Designing a nanobody against an acylphosphatase

The starting design was a nanobody (VHH) of 113 residues, and it had no settled place on its target: modelling could not position it with confidence. The target was an acylphosphatase from Planctomycetia, possibly a single domain of the protein. All structures and outcomes here were computed, and none rests on a measured affinity.

Target sequence: MANSLQCRVVHFEGTVQGVGFRYTTRGIAEDFSVAGFVRNLRDGRVEVVVQGEPNEVERFLRAVEDRLGHYITAKSEDFVSPAADLTSFEIRC

Starting nanobody: EVQLVESGGGVVQPGGSLRLSCVASRIISSIYAMAWYRQTPGNQRDWLATIKRRGGTLYADSVKGRFTVSRDNAKNTVYLQMNSLRPEDTALYYCRDDRDQYWGQGTLVTVSS

Co-folded model of the target and the binder:
Amino acid sequence: MANSLQCRVVHFEGTVQGVGFRYTTRGIAEDFSVAGFVRNLRDGRVEVVVQGEPNEVERFLRAVEDRLGHYITAKSEDFVSPAADLTSFEIRC
Amino acid sequence: EVQLVESGGGVVQPGGSLRLSCVASRIISSIYAMAWYRQTPGNQRDWLATIKRRGGTLYADSVKGRFTVSRDNAKNTVYLQMNSLRPEDTALYYCRDDRDQYWGQGTLVTVSS
Repeated sequence: MANSLQCRVVHFEGTVQGVGFRYTTRGIAEDFSVAGFVRNLRDGRVEVVVQGEPNEVERFLRAVEDRLGHYITAKSEDFVSPAADLTSFEIRC
Repeated sequence: EVQLVESGGGVVQPGGSLRLSCVASRIISSIYAMAWYRQTPGNQRDWLATIKRRGGTLYADSVKGRFTVSRDNAKNTVYLQMNSLRPEDTALYYCRDDRDQYWGQGTLVTVSS
């Protein structure tokens, strides 16, 4: 059983705002044991912060890209330290 | 709108088990996520576990491997199975959905020899 948490910050570019991206992402998260949030950024990107077992995080992000990939033109990812205050998966402003 | 009633607390010796129940007044299958918390006097409530509508689960490190959250949508009930209980698990236990701003009475768990 894996004991370490992975936390990723992912930024999606493209026609990603105003298309139900955030709500679809939260809906996808219902199937996965991941914590975090999704929000729109003022520069037009969508930010996803996702935390969980590394394989689960990878499967979640793949599911997001499979469902929403036609809106996405570019993606960037960073690994960050896990946060103790992530207890669900939310839409944030 | 959703009212949640916790039950199943009691006194148990270290190493023992208890199962807590959280019965909802409305259909829980429409609730995005349900969570368990606990609180000792003078401290903030600590998050323990979350179960999402379609089955994803999350656990705090302090209880991972010992506690299991589950739900039975037909009974409008969320459960917390607590195994290998320790004295530091003594607390008042609460369940909540993400939208509820209010805390109920909770159910008391006491772990002592």

Residues are numbered sequentially along each chain, not by an antibody scheme. Each round made one edit to the nanobody and compared the result with the working design, the best one up to that point.

1. Owing to G56A, in CDR2, the complex was predicted to strengthen. The nanobody now took up a defined pose, with A56 resting against the target's F32. Alanine adds a methyl group and restricts a backbone that glycine leaves flexible, so a small hydrophobic contact and a steadier loop may both have helped. The edit was kept in the working design.

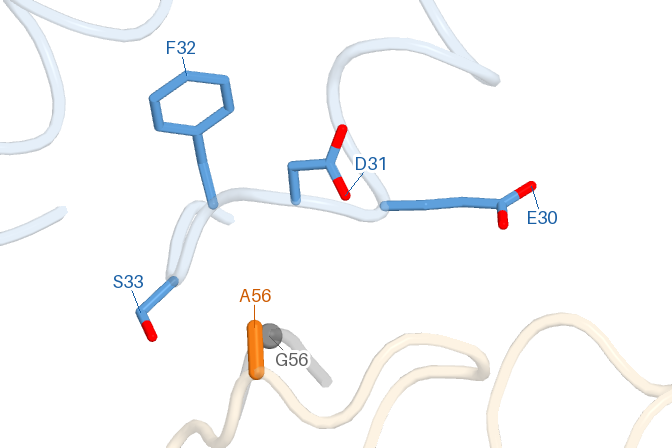
G56A beside target E30, D31, F32 and S33, with the old side chain in gray, the new one in orange and target residues in blue. Only one of the repeated predictions is pictured each time, with dashes for its possible hydrogen bonds; the text goes by what most predictions agree on, which may be fewer bonds.

2. With D98T in place in CDR3, the nanobody was expected to bind far worse. D98 had formed a hydrogen bond with the target's S88, whereas the variant could not be placed reliably. Threonine can also form hydrogen bonds, but it is branched and uncharged, and was probably a poor substitute for a carboxylate. D98 stayed.

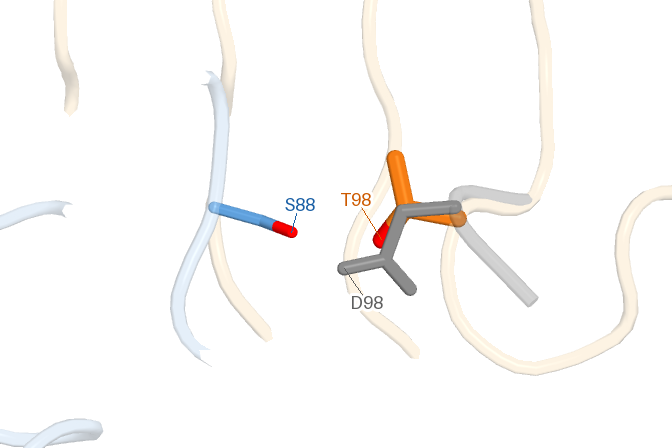
D98T near target S88, with the variant laid onto the earlier design's pose.

3. What K52I did, in CDR2, was sharply reduce predicted binding. K52 had lain against the target's E30 and donated hydrogen bonds to the backbone of target A29, F32 and V34, around the end of a helix. Exposed carbonyl oxygens in such a place suit a positively charged amino group. Isoleucine has no side-chain donor, which likely explains why the pose became uncertain. Lysine was retained.

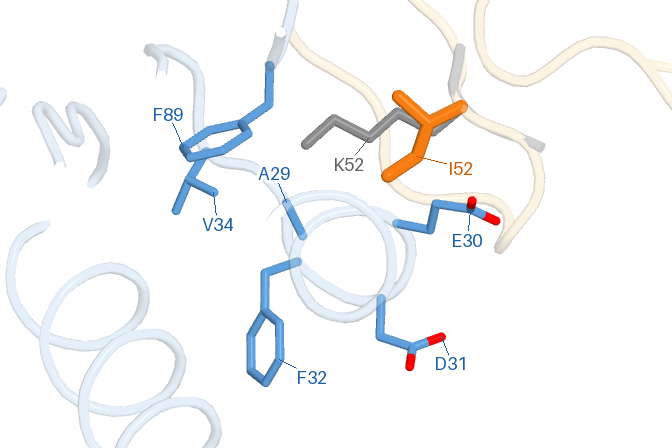
K52I overlaid on the earlier pose, with target A29, E30, D31, F32, V34 and F89.

4. As a result of T50S, also in CDR2, the modelled complex weakened. T50 had made a hydrogen bond to the backbone of the target's T87, and with serine no dependable pose emerged. Serine keeps the hydroxyl, so that bond alone does not explain the loss. Threonine's methyl group may have held the hydroxyl in a useful orientation. The edit was dropped.

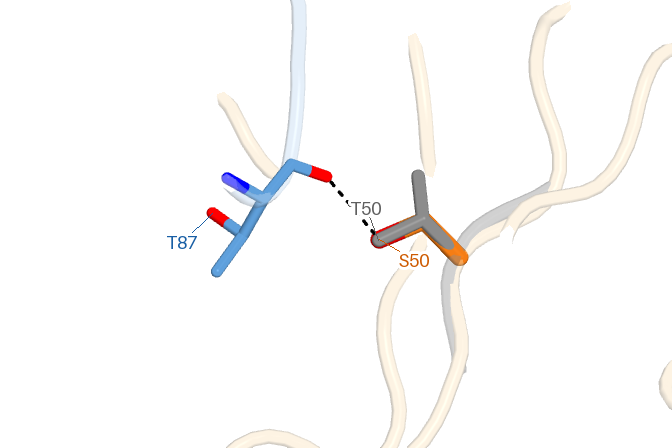
T50S next to target T87.

5. Carrying Y32W in CDR1, the nanobody was predicted to bind less well. Its Y32 had packed against the target's helix at R26 and E30, but the tryptophan variant had no clear placement. Both residues are aromatic, so the larger ring system or the missing hydroxyl may have been responsible. The working design kept tyrosine.

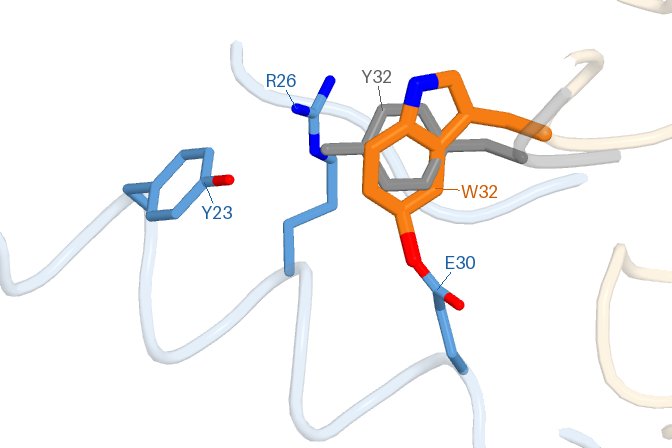
Y32W with target Y23, R26 and E30.

6. The effect of L58V, in CDR2, was a large fall in predicted binding. L58 had sat against the target's loop residues S33 and V34, and the variant lost its defined position. Valine is also hydrophobic, but it is shorter and branches closer to the backbone, so it probably could not cover the same surface. L58 remained.

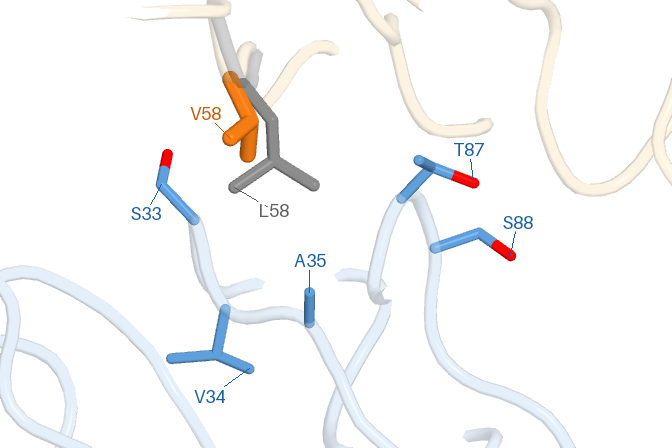
L58V superimposed on the earlier pose, with target S33, V34, A35, T87 and S88.

7. Owing to R54M, in CDR2, the complex was computed to weaken. R54 had packed on the target's E30 and formed a salt bridge with its D31. With methionine, the pose was no longer trustworthy. A long, flexible side chain can imitate arginine's stem but not its charge, which presumably mattered beside two acidic residues. The edit was set aside.

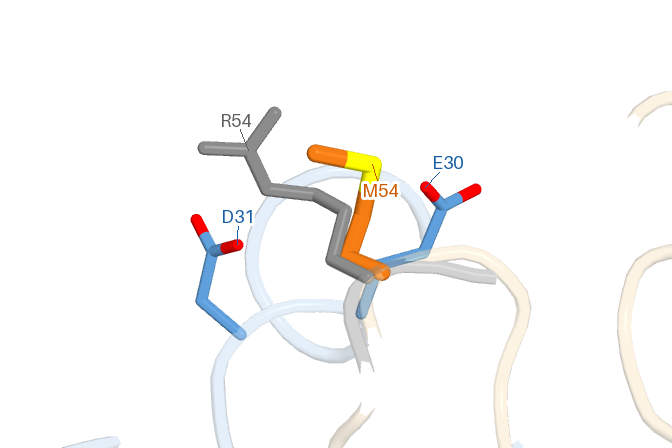
R54M beside target E30 and D31.

8. With R54V, the nanobody was expected to bind much more weakly, and its placement was uncertain. Valine gave up the charge that had paired with the target's D31, along with the length that had lain against target E30. Losing both may explain why it fared worse than methionine. Arginine stayed.

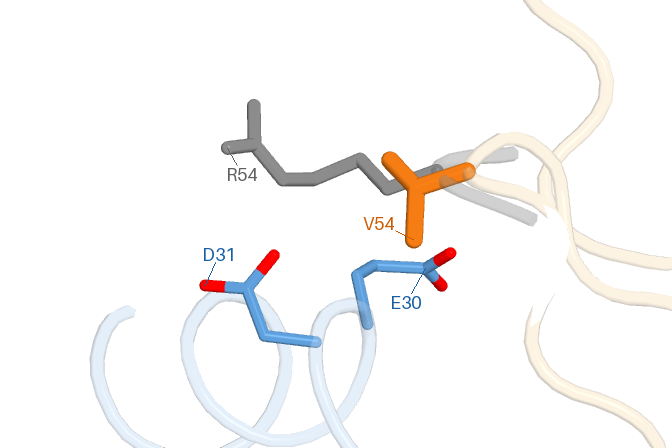
R54V beside target E30 and D31.

9. What D98F did was cut predicted binding steeply, leaving no reliable pose. Phenylalanine put a bulky nonpolar ring where aspartate had accepted a hydrogen bond from the target's S88. Since the small, polar threonine had also fared badly, the likelier lesson was that this position needed the carboxylate itself. D98 was kept.

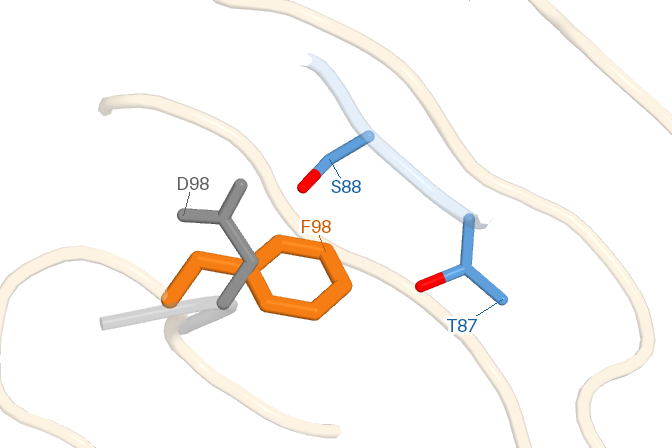
D98F laid onto the earlier pose, near target T87 and S88.

10. As a result of R54Y, the modelled complex became far weaker. Arginine's contacts with target E30 and D31 gave way to an unresolved pose. Tyrosine is large and can donate a hydrogen bond, but like methionine and valine it is neutral. Size and polarity apparently could not replace a salt bridge, and the working design was unchanged.

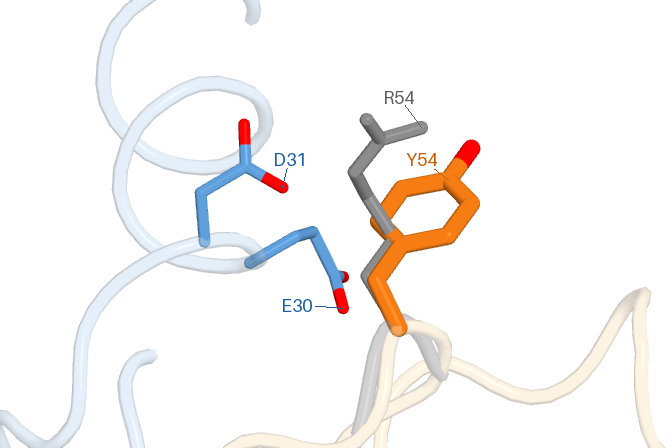
R54Y beside target E30 and D31.

11. Carrying L58A, the nanobody was predicted to bind far worse and could not be positioned with confidence. Alanine removed most of the side chain that had covered the target's S33 and V34. Together with the valine result, this suggested that the patch needed leucine's reach. The edit was discarded.

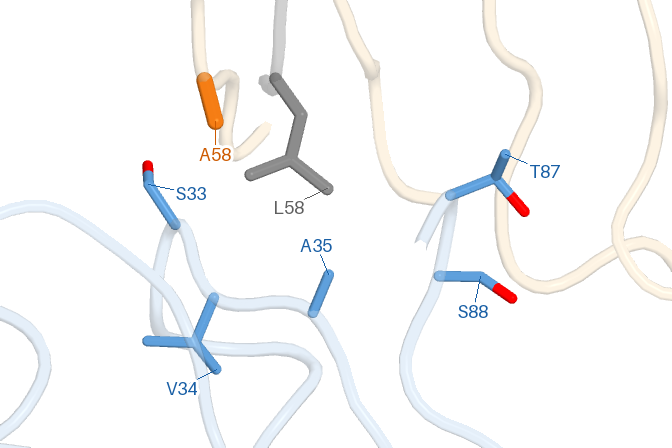
L58A with target S33, V34, A35, T87 and S88.

12. The effect of T57N, in CDR2, was to lower predicted binding greatly. T57 had bonded to the target's S33 through its own backbone, and the variant had no settled pose. Asparagine has the same backbone groups, so the contact gives no direct explanation. Threonine's preference for an extended conformation may have kept those groups aligned. T57 was retained.

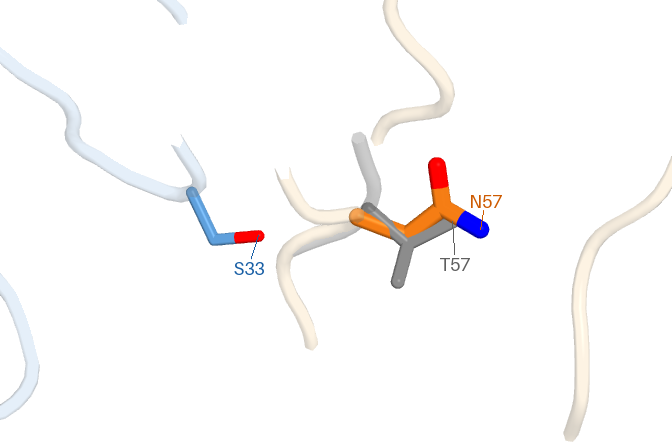
T57N near target S33, overlaid on the earlier pose.

13. Owing to A56I, the complex was predicted to weaken. A56 had fitted against the target's F32, but with isoleucine the pose became doubtful. Alanine had now outperformed both glycine and a larger hydrophobic residue, which suggested room for a methyl group and little more. The working design kept A56.

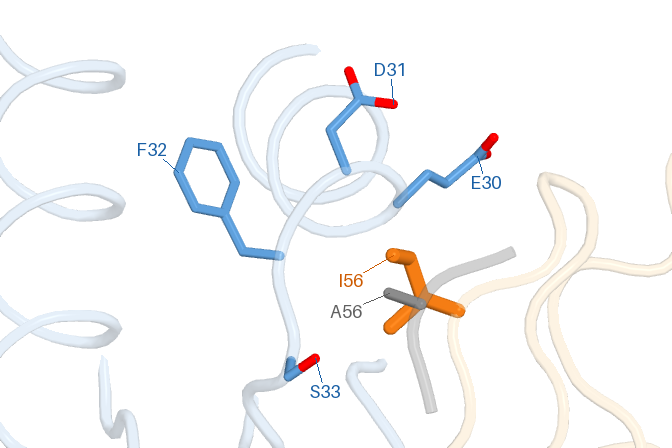
A56I with target E30, D31, F32 and S33.

14. With R99E in place in CDR3, the nanobody was expected to bind far better. R99 had held a positive charge close to the target's positively charged R26, whereas E99 formed a salt bridge with it. The nanobody's Y32 also gained a hydrogen bond to the backbone of that arginine. Turning repulsion into attraction probably drove the improvement and may have let CDR1 settle against the helix. The edit joined G56A in the working design.

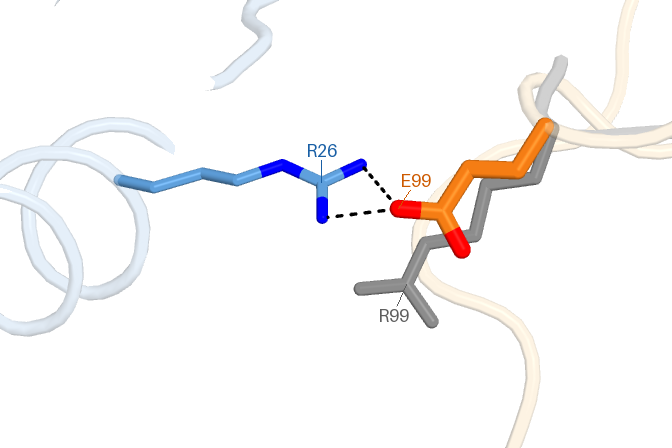
R99E beside target R26.

15. What R54Y did, this time in the design carrying E99, was reduce predicted binding by a wide margin. Here R54 had formed salt bridges with target E30 and D31, packed on E30 and made a hydrogen bond to the backbone of target G27. The tyrosine variant again lacked a reliable pose. The favorable charge pair in CDR3 apparently could not make up for losing this arginine, so R54 stayed.

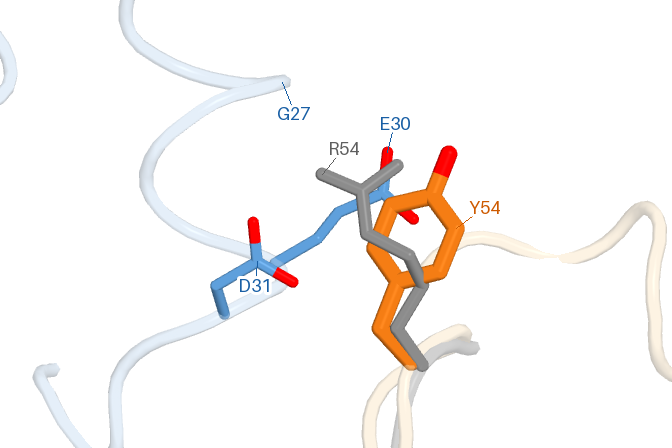
R54Y laid onto the earlier pose, with target G27, E30 and D31.

16. As a result of I28L, in CDR1, the modelled complex strengthened. Neither isoleucine nor leucine touched the target consistently, so the contacts do not explain the gain. The two differ only in where they branch, and an indirect effect on the loop's shape is one possibility. L28 was carried forward.

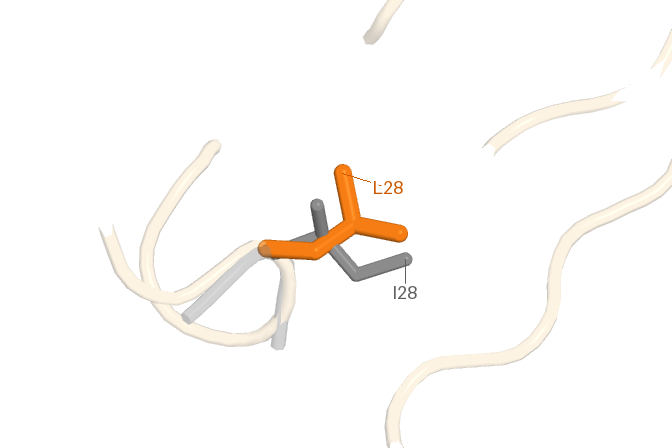
I28L, with no target residue close enough to be drawn.

17. Carrying A33Q in CDR1, the nanobody was predicted to bind much worse. Both alanine and glutamine only grazed the target's S88, and the losses appeared elsewhere. The nanobody's Y32 lost its hydrogen bond to the backbone of target R26, and its D98 and E99 lost the salt bridges they had by then with that arginine. The larger side chain may have pushed CDR1 and CDR3 out of position. The edit was not kept.

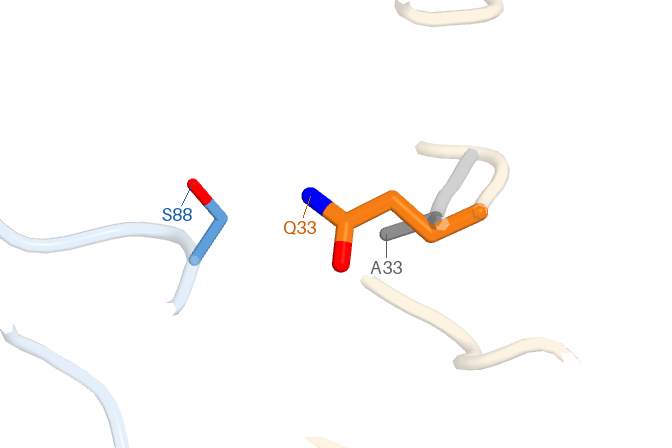
A33Q near target S88.

The best design overall was the one from round 16, which combined G56A, R99E and I28L. It had a confidently modelled interface and was predicted to bind far better than the start.

Final nanobody: EVQLVESGGGVVQPGGSLRLSCVASRILSSIYAMAWYRQTPGNQRDWLATIKRRGATLYADSVKGRFTVSRDNAKNTVYLQMNSLRPEDTALYYCRDDEDQYWGQGTLVTVSS

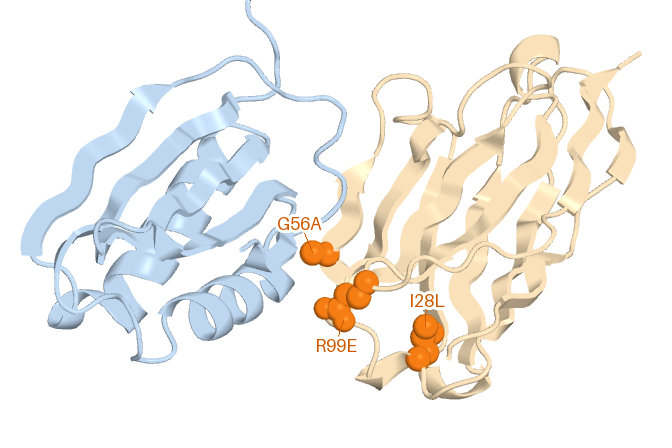
The whole final complex, with the target in pale blue, the nanobody in pale orange and side chains that differ from the start as orange spheres.

Taken together, the predictions favored a binder that matched the charges along the target's helix. The target's R26 called for acidic partners, supplied by the nanobody's D98 and E99, with D98 also bonding to target S88. The target's E30 and D31 called for basic partners, supplied by R53 and R54 respectively, although R53 was never varied. The nanobody's Y32 lay against target R26 and E30, and its K52 offered an amino group to the backbone at the helix end.

Beyond the helix, the predictions favored a close steric fit. On the nanobody, this meant a small A56 against target F32, a full-length L58 across target S33, V34 and A35, and threonines at 50 and 57, bonded to target T87 and S33 respectively. Framework residue W47 also packed on target T87 but was not tested. Away from the contact surface, leucine was preferred to isoleucine at nanobody position 28.

The computed results argued against placing a positive charge near the target's R26, removing the charge from the nanobody's K52, R54 or D98, shortening its L58, or enlarging its Y32, A33 or A56. Even the mild replacements tried for its T50 and T57 lowered predicted binding.